Researcher: The target is a response regulator receiver domain-containing protein from Bacteroidota.

Target sequence: MKRKLNSILLVDDDPDDNFYHQIVINKMNMVNQIDIAANGIEALAYLKKEECVAPDIIFLDLNMPKMNGWEFLEEYKHLGISVKAKVLIVILTTSANPDDIKRAKEIEDVTGFETKPLTKELLREILEQHFQDYL

Starting antibody Fv, each chain numbered sequentially: VH: QVQLQQSGPELVKPGASVKISCKASGYTFTRHSMSWVKQRPGEGPEWIGRIDPKNGYTSSTGKFKDKATLTADKSSNTAYIHLSSLTSEDSAVYFCARDTITFGLNYWGQGTTLTVSS VL: DIQMTQSPASLSASVGEAVTITCRLSENVNKWLAWYQQKQGKSPQLLVYRASFLREGVPSRFSGSGSGTQFSLKINSLQPEDFGTYYCQHYFSDPWTFGGGTKLEIK

Modelled complex:
Amino acid sequence: MKRKLNSILLVDDDPDDNFYHQIVINKMNMVNQIDIAANGIEALAYLKKEECVAPDIIFLDLNMPKMNGWEFLEEYKHLGISVKAKVLIVILTTSANPDDIKRAKEIEDVTGFETKPLTKELLREILEQHFQDYL
Amino acid sequence: QVQLQQSGPELVKPGASVKISCKASGYTFTRHSMSWVKQRPGEGPEWIGRIDPKNGYTSSTGKFKDKATLTADKSSNTAYIHLSSLTSEDSAVYFCARDTITFGLNYWGQGTTLTVSS
Amino acid sequence: DIQMTQSPASLSASVGEAVTITCRLSENVNKWLAWYQQKQGKSPQLLVYRASFLREGVPSRFSGSGSGTQFSLKINSLQPEDFGTYYCQHYFSDPWTFGGGTKLEIK
């Protein structure tokens, strides 16, 4: 039985964060593919590709140019069920501002809210709770 | 492995104060807040509040504003609850629990029994 | 504060039966509701978070459901180790509050 996630999509405009998070995820050896979108527009384009296999997890930064994380979530809610099924959206941001936490908890598509950096321990916790067969 | 180890039982007289500790291990202490929960015998749990050990900020149920003070020591990975002006109504088991945005209270200490008796 | 009404307050059931516990809230918490199990003399243990996700290691006979103001915890094929008290708890906004509990006794 296969124990690896198919893909993780990192939606973040910060190349240093993307580099670090790829290292952390790759050390876990639990995913076949990591893709990056530098903003909400690129993330939507990724998800709308005819050949797209929906990622298992989207790690979504809130502060991005062109289309920020909130704007992405507004557009994401209109995507079809075949794109959205079984996708966990985890907001991953620099600070856990109470207003942002409240706003995120009001959004149905959001599964989680975490602060950067995505550490090995945090990633393990997410995998243990949602994907325990993959460890 | 996440573990929360609380200090031992306390027997105190009315009017006294007590400080209960909760030592965390198995995770980065400053990444998660710590909640405190009160449970009187035969009753359900009651959320007291939380402390963010990174910056010391707290949030609490208004009922406990003048009763409980929450602190944390980053150097020892230990959270504290200080209970003041104790009465028999404060007799309960007090739990610390790791407070997460996504998973709720996912790890709990073993509890500390406080008995306020003359 | 968000008021939480848990029912039933107690129930008895035989090994192998299915039981359902409900939690009703005074305000919409979307899916930010957890279920805990507490054995006598022990701390509560997380069973379900975000209404329907099972904590790692929780048997598949447990299931959570609901959204908004009404939630349920179902236990299929009840086992002797399932006796204890069950609590719902919202973690949508401060202050967090717990339900009054359901004592489950095995016949």
């Amino acid at each position: 039985m296969k124990r690896k996630l198919n893909s993780i999509l990192l939606v973040d405009d910060d190349p240093d964060d993307n580099f670090y998070h790829q290292i952390v995820i790759n050390k876990m050896n639990m995913v076949n593919q990591i893709d990056i979108a530098a903003n909400g527009i690129e993330a939507l384009a990724y998800l709308k590709k005819e050949e797209c296999v929906a990622p298992d997890i989207i790690f979504l930064d809130l502060n991005m140019p062109k289309m920020n994380g909130w704007e992405f979530l507004e557009e994401y809610k209109h995507l079809g069920i075949s794109v959205k099924a079984k996708v966990l959206i985890v907001i991953l941001t620099t600070s856990a501002n109470p207003d942002d936490i409240k706003r995120a908890k009001e959004i149905e598509d959001v599964t989680g809210f975490e602060t950067k950096p995505l550490t090995k321990e945090l990633l393990r916790e997410i995998l243990e709770q949602h994907f325990q067969d993959y460890l | 492995q996440v573990q929360l180890q609380q200090s031992g039982p306390e027997l105190v007289k009315p009017g006294a104060s007590v400080k209960i500790s909760c030592k965390a291990s198995g995770y980065t202490f400053t990444r998660h807040s710590m909640s405190w929960v009160k449970q009187r015998p035969g009753e359900g749990p009651e959320w007291i509040g939380r402390i963010d050990p990174k910056n010391g900020y707290t949030s609490s149920t208004g009922k406990f504003k003048d009763k409980a003070t929450l602190t944390a020591d980053k150097s020892s990975n230990t959270a504290y609850i200080h209970l003041s002006s104790l009465t028999s109504e404060d007799s309960a088991v007090y739990f610390c629990a790791r407070d997460t945005i996504t998973f709720g209270l996912n790890y709990w200490g073993q509890g500390t029994t406080l008995t306020v008796s003359s | 504060d968000i008021q939480m009404t848990q029912s039933p307050a107690s129930l008895s059931a035989s090994v192998g039966e299915a039981v359902t516990i409900t939690c009703r809230l005074s305000e919409n918490v979307n899916k930010w509701l957890a279920w805990y199990q507490q054995k006598q003399g022990k701390s509560p243990q997380l069973l379900v978070y975000r209404a329907s996700f099972l904590r790692e290691g929780v048997p598949s006979r447990f299931s959570g459901s609901g959204s908004g103001t009404q939630f349920s915890l179902k236990i299929n094929s009840l086992q002797p180790e399932d006796f204890g008290t069950y609590y719902c708890q919202h973690y949508f906004s401060d202050p967090w509050t717990f339900g009054g509990g359901t004592k489950l006794e095995i016949k």

Modeller: All structures and binding effects here are computed estimates, with no experimental test behind them.

Researcher: What happens with VH N106→D + VL W32→Y + VL L54→T?

Modeller: VH N106 in CDR-H3 hydrogen-bonds to target E125. VL W32 in CDR-L1 lies against target K105 and bonds to its backbone, while VL L54 in CDR-L2 grazes target Q129. The variant is predicted to impair binding. Both hydrogen bonds disappear, as do contacts from VH T102 to target E114 and VL F53 to target H130. Aspartate probably suits the acidic E125 poorly, though the mutations' effects can't be separated.

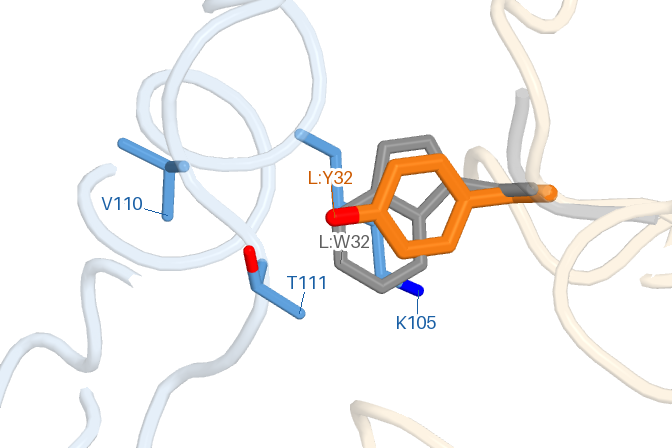
VL W32→Y near target K105, V110 and T111, with the old side chain gray, the new one orange and target residues blue. Only one of the repeated predictions is pictured each time, with dashes for its possible hydrogen bonds; some don't hold up in repeat predictions, and the text doesn't count them.

Researcher: And VH R98→H + VH T102→S + VL L54→I?

Modeller: In CDR-H3, R98 forms a salt bridge with target E125, and T102 rests on target G112 while hydrogen-bonding to E114 and the F113 backbone. VL L54 only brushes target Q129. Predicted binding is impaired. Histidine, shorter and mostly neutral, loses the bridge; serine keeps the hydrogen bonds but, lacking threonine's methyl, leaves G112. Either loss could matter.

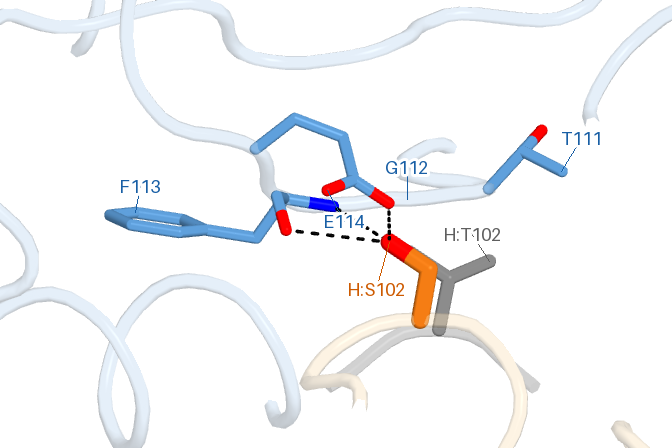
VH T102→S beside target G112, F113 and E114.

Researcher: What about VH T102→I + VL N30→S + VL Y91→F?

Modeller: VH T102 bonds to the target strand at F113 and E114. VL N30 in CDR-L1 and Y91 in CDR-L3 hydrogen-bond to target K105, through N30's side chain and Y91's backbone. This is predicted to impair binding severely. The antibody has no reliable modelled placement, so contacts can't explain it, although isoleucine lacks the hydroxyl threonine offers that strand.

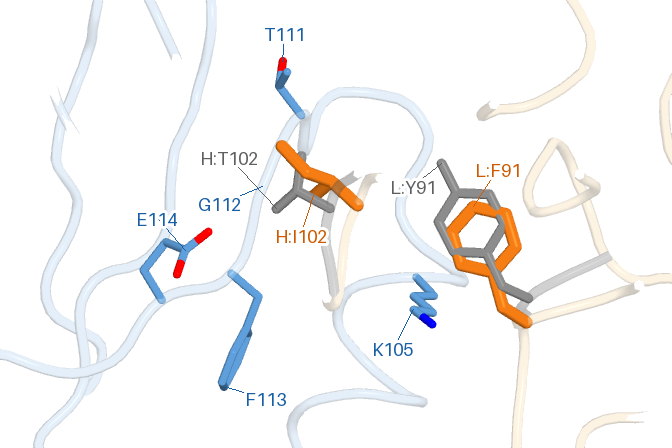
VH T102→I + VL Y91→F with target K105 and T111 through E114.

Researcher: How does VH R98→K + VH I101→N fare?

Modeller: R98 pairs with target E125, and VH I101, also in CDR-H3, sits against target I101 and F113. The pair is expected to impair binding. Lysine keeps the bridge, asparagine touches the same residues, and VH R31 gains target T119, so the contacts alone give no explanation. A polar amide may be a poor match for that hydrophobic patch.

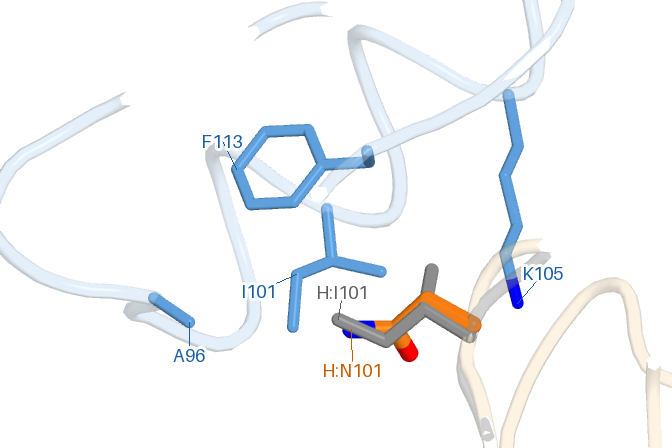
VH I101→N near target I101 and F113.

Researcher: And VH R98→Y alone?

Modeller: This replaces the arginine bridging to target E125, and it is predicted to impair binding. Tyrosine leans on E125 and hydrogen-bonds to it, and contacts with target E114 and K102 appear elsewhere. Apparently these don't make up for the lost charge pairing.

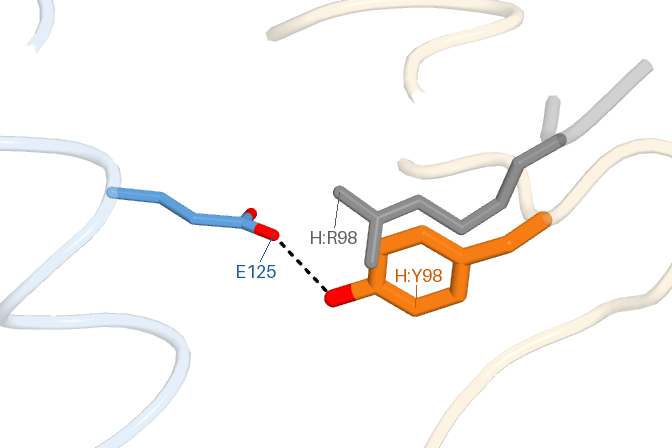
VH R98→Y beside target E125.

Researcher: What does VL N30→K + VL F92→D do?

Modeller: N30 bonds to the target K105 backbone, and F92 in CDR-L3 covers target K105 and E106. The prediction is sharply impaired binding. No dependable complex emerges, but trading an aromatic ring for a negative charge beside E106 could be costly.

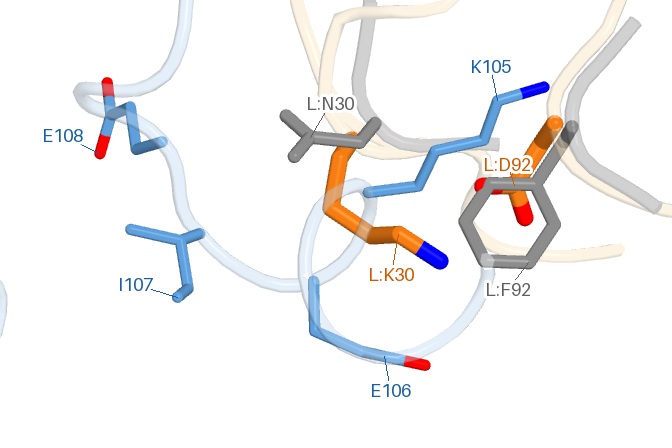
VL N30→K + VL F92→D around target K105 and E106.

Researcher: Next is VH F103→Y + VL F53→W + VL S93→D.

Modeller: VH F103 in CDR-H3 lies against target E125 and Q129, VL F53 in CDR-L2 meets target H130, and VL S93 in CDR-L3 has no lasting contact. Together the mutations are predicted to improve binding, and this becomes the working design. Y103 leaves E125 but hydrogen-bonds to H130, the larger W53 also reaches target T111, and D93 forms a salt bridge with target K102. Any of these could contribute.

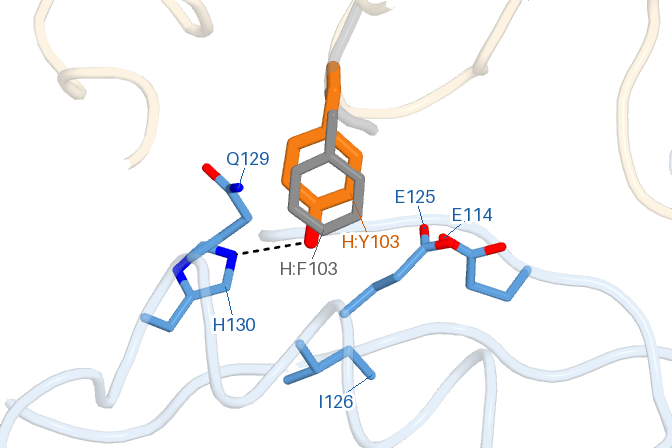
VH F103→Y near target E125, Q129 and H130.

Researcher: What about VL N30→K on that background?

Modeller: N30 still bonds to the target K105 backbone. Replacing it leaves predicted binding essentially unchanged, so the working design keeps asparagine. Lysine only skims target K105 and E106, suggesting that bond is dispensable. It also casts suspicion on VL F92→D in the earlier pair, although the background differs.

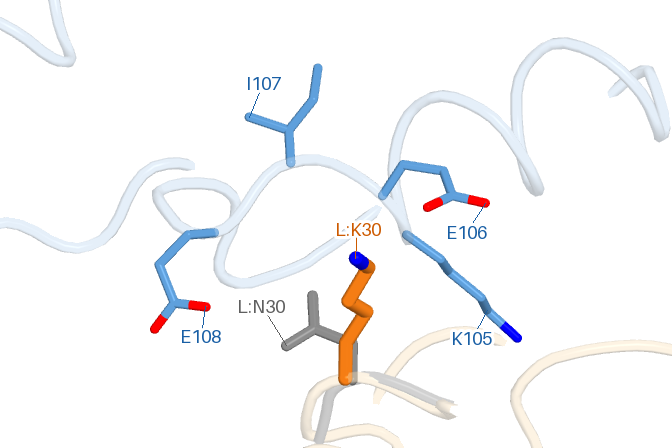
VL N30→K alongside target K105 and E106.

Researcher: And VH T102→D + VL N30→I?

Modeller: VH T102 contacts target G112 and the F113 backbone, while VL N30 holds the target K105 backbone. Binding is predicted to be greatly impaired. D102 loses the F113 bond and brings negative charge close to target E114, and I30 settles against target E106. Since position 30 tolerates lysine, repulsion at 102 is the likelier cause, but it isn't isolated.

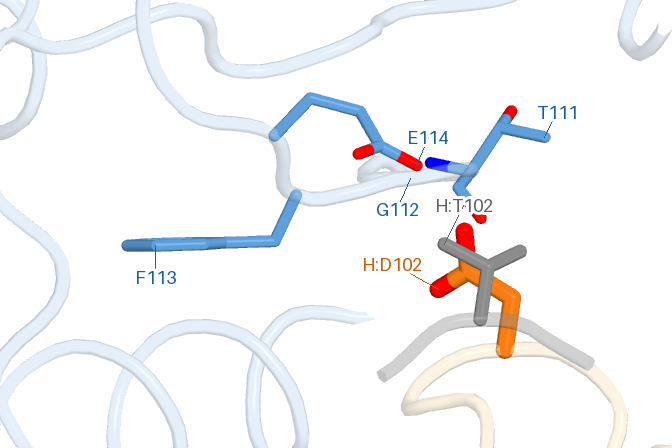
VH T102→D next to target G112, F113 and E114.

Researcher: How about VH T28→N + VH R98→L + VH I101→V?

Modeller: T28 in CDR-H1 hydrogen-bonds to target E121, R98 bridges to target E125, and VH I101 meets target I101 and F113. These are predicted to impair binding heavily. Valine keeps its partners, but N28 and L98 lose theirs. Giving up those links to the acidic helix plausibly explains the drop.

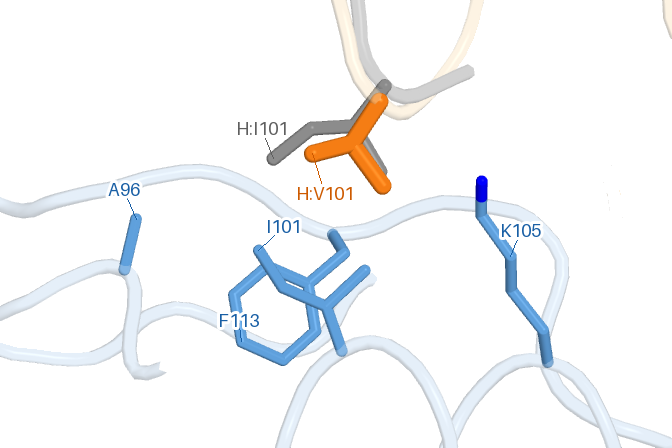
VH I101→V near target I101 and F113.

Researcher: What happens with VH Y103→W?

Modeller: Y103 rests against target Q129 and hydrogen-bonds to H130. Tryptophan is predicted to improve binding and joins the working design. It retains those contacts and spreads onto target E125 and I126. The indole probably helps by covering more of the helix while still offering a hydrogen-bond donor.

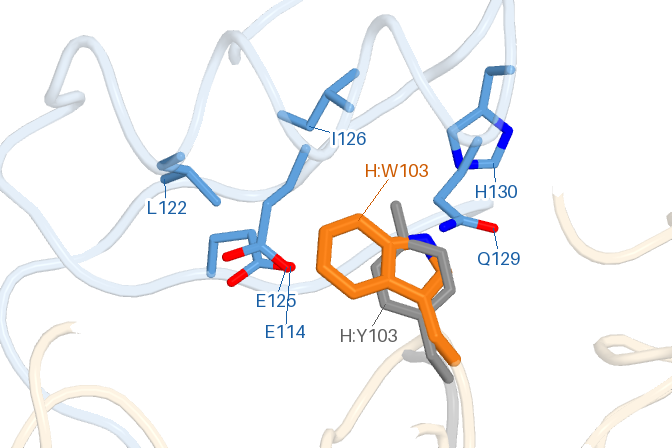
VH Y103→W with target E125, I126, Q129 and H130.

Researcher: And VH Y27→F + VH I101→Y + VL Y91→F?

Modeller: VH Y27 in CDR-H1 grazes target E121, VH I101 contacts target I101 and F113, and VL Y91 bonds through its backbone to target K105. The variant is expected to impair binding markedly. The phenylalanines change little in contacts. VH Y101 gains a backbone bond to K105 but leaves F113, and VH W103 loses its bond to target H130. The bulky ring at 101 may displace CDR-H3.

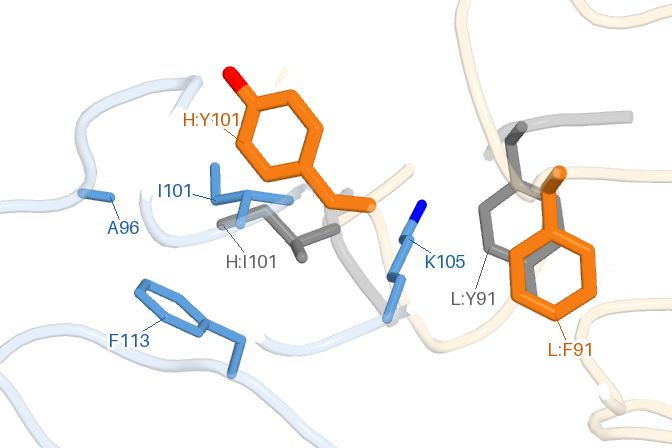
VH I101→Y + VL Y91→F around target I101, K105 and F113.

Researcher: What about VH K54→R + VL R50→Q?

Modeller: VH K54 in CDR-H2 has no stable partner, and VL R50 in CDR-L2 hydrogen-bonds to the target V110 backbone. The predictions show improved binding, so both enter the working design. R54 just reaches target A96 and T115. Q50 bonds to the target T111 backbone, VL W53 leaves T111, and VL K31 gains bonds to the target E108 and V110 backbones. The smaller, neutral glutamine may make room for K31, though neither mutation appears alone.

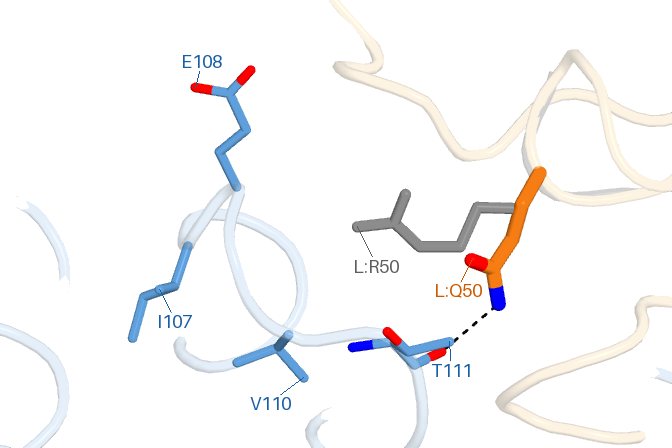
VL R50→Q near target E108, V110 and T111.

Researcher: And VH W103→Y + VL Y49→N + VL Q50→R?

Modeller: VH W103 spans target E125, I126, Q129 and H130. Framework residue VL Y49 lies against Q129 and H130 and bonds to the Q129 backbone, while VL Q50 bonds to the target T111 backbone. Predicted binding stays about level, and the working design stands. Y103 covers less helix, N49 hydrogen-bonds to Q129, and R50 takes over the target E108 and V110 backbones from VL K31. VH I101 gains a bond to target K105, so gains may offset losses.

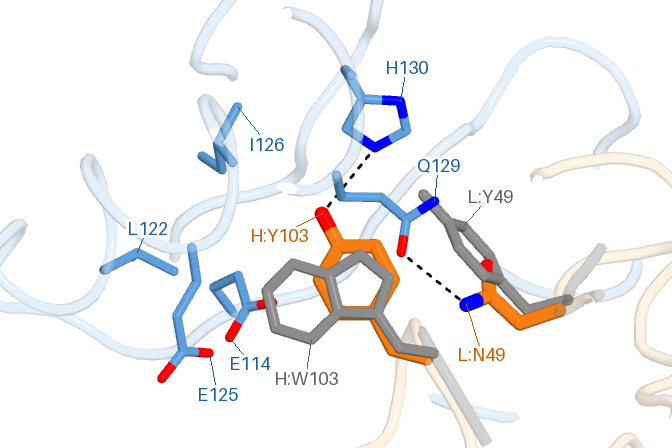
VH W103→Y + VL Y49→N beside target E125, I126, Q129 and H130.

Researcher: Which design comes out best overall?

Modeller: The one carrying VH K54→R + VH F103→W + VL R50→Q + VL F53→W + VL S93→D. It is predicted to bind far better than the start, with a confidently modelled interface.

Its sequence is: VH: QVQLQQSGPELVKPGASVKISCKASGYTFTRHSMSWVKQRPGEGPEWIGRIDPRNGYTSSTGKFKDKATLTADKSSNTAYIHLSSLTSEDSAVYFCARDTITWGLNYWGQGTTLTVSS VL: DIQMTQSPASLSASVGEAVTITCRLSENVNKWLAWYQQKQGKSPQLLVYQASWLREGVPSRFSGSGSGTQFSLKINSLQPEDFGTYYCQHYFDDPWTFGGGTKLEIK

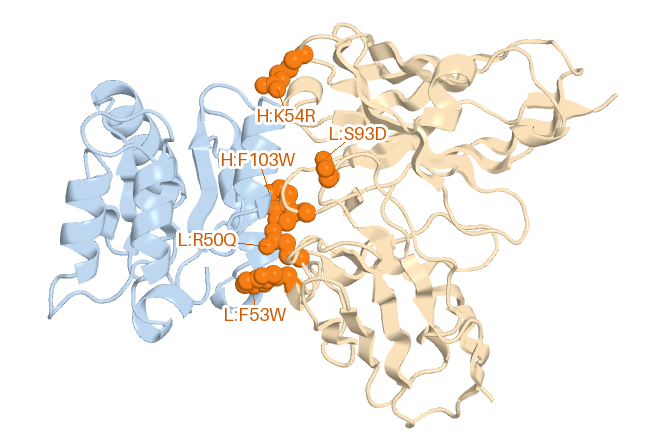
The whole final complex, with the target pale blue, the antibody pale orange and side chains that differ from the start as orange spheres.

Researcher: So what does this target want from a binder?

Modeller: The predictions favor arginine at VH 98 against target E125 and tryptophan at VH 103 along the same helix, the positions best supported by single mutations. Combined variants point to isoleucine at VH 101 on the hydrophobic patch, and threonines at VH 102 and 28 for hydrogen bonds to the target strand and E121.

In VL, they favor aromatics at 32 and 92 around target K105, tryptophan at 53 by H130, and aspartate at 93 facing K102. The exposed target backbone from E108 to T111 suits donors, supplied by VL K31 with Q50 or by R50. VL 30 tolerates lysine.

They argue against removing the positive charge at VH 98 and, less certainly, against polar or bulky residues at VH 101 and acidic ones at VH 102, VH 106 or VL 92, where target glutamates lie close.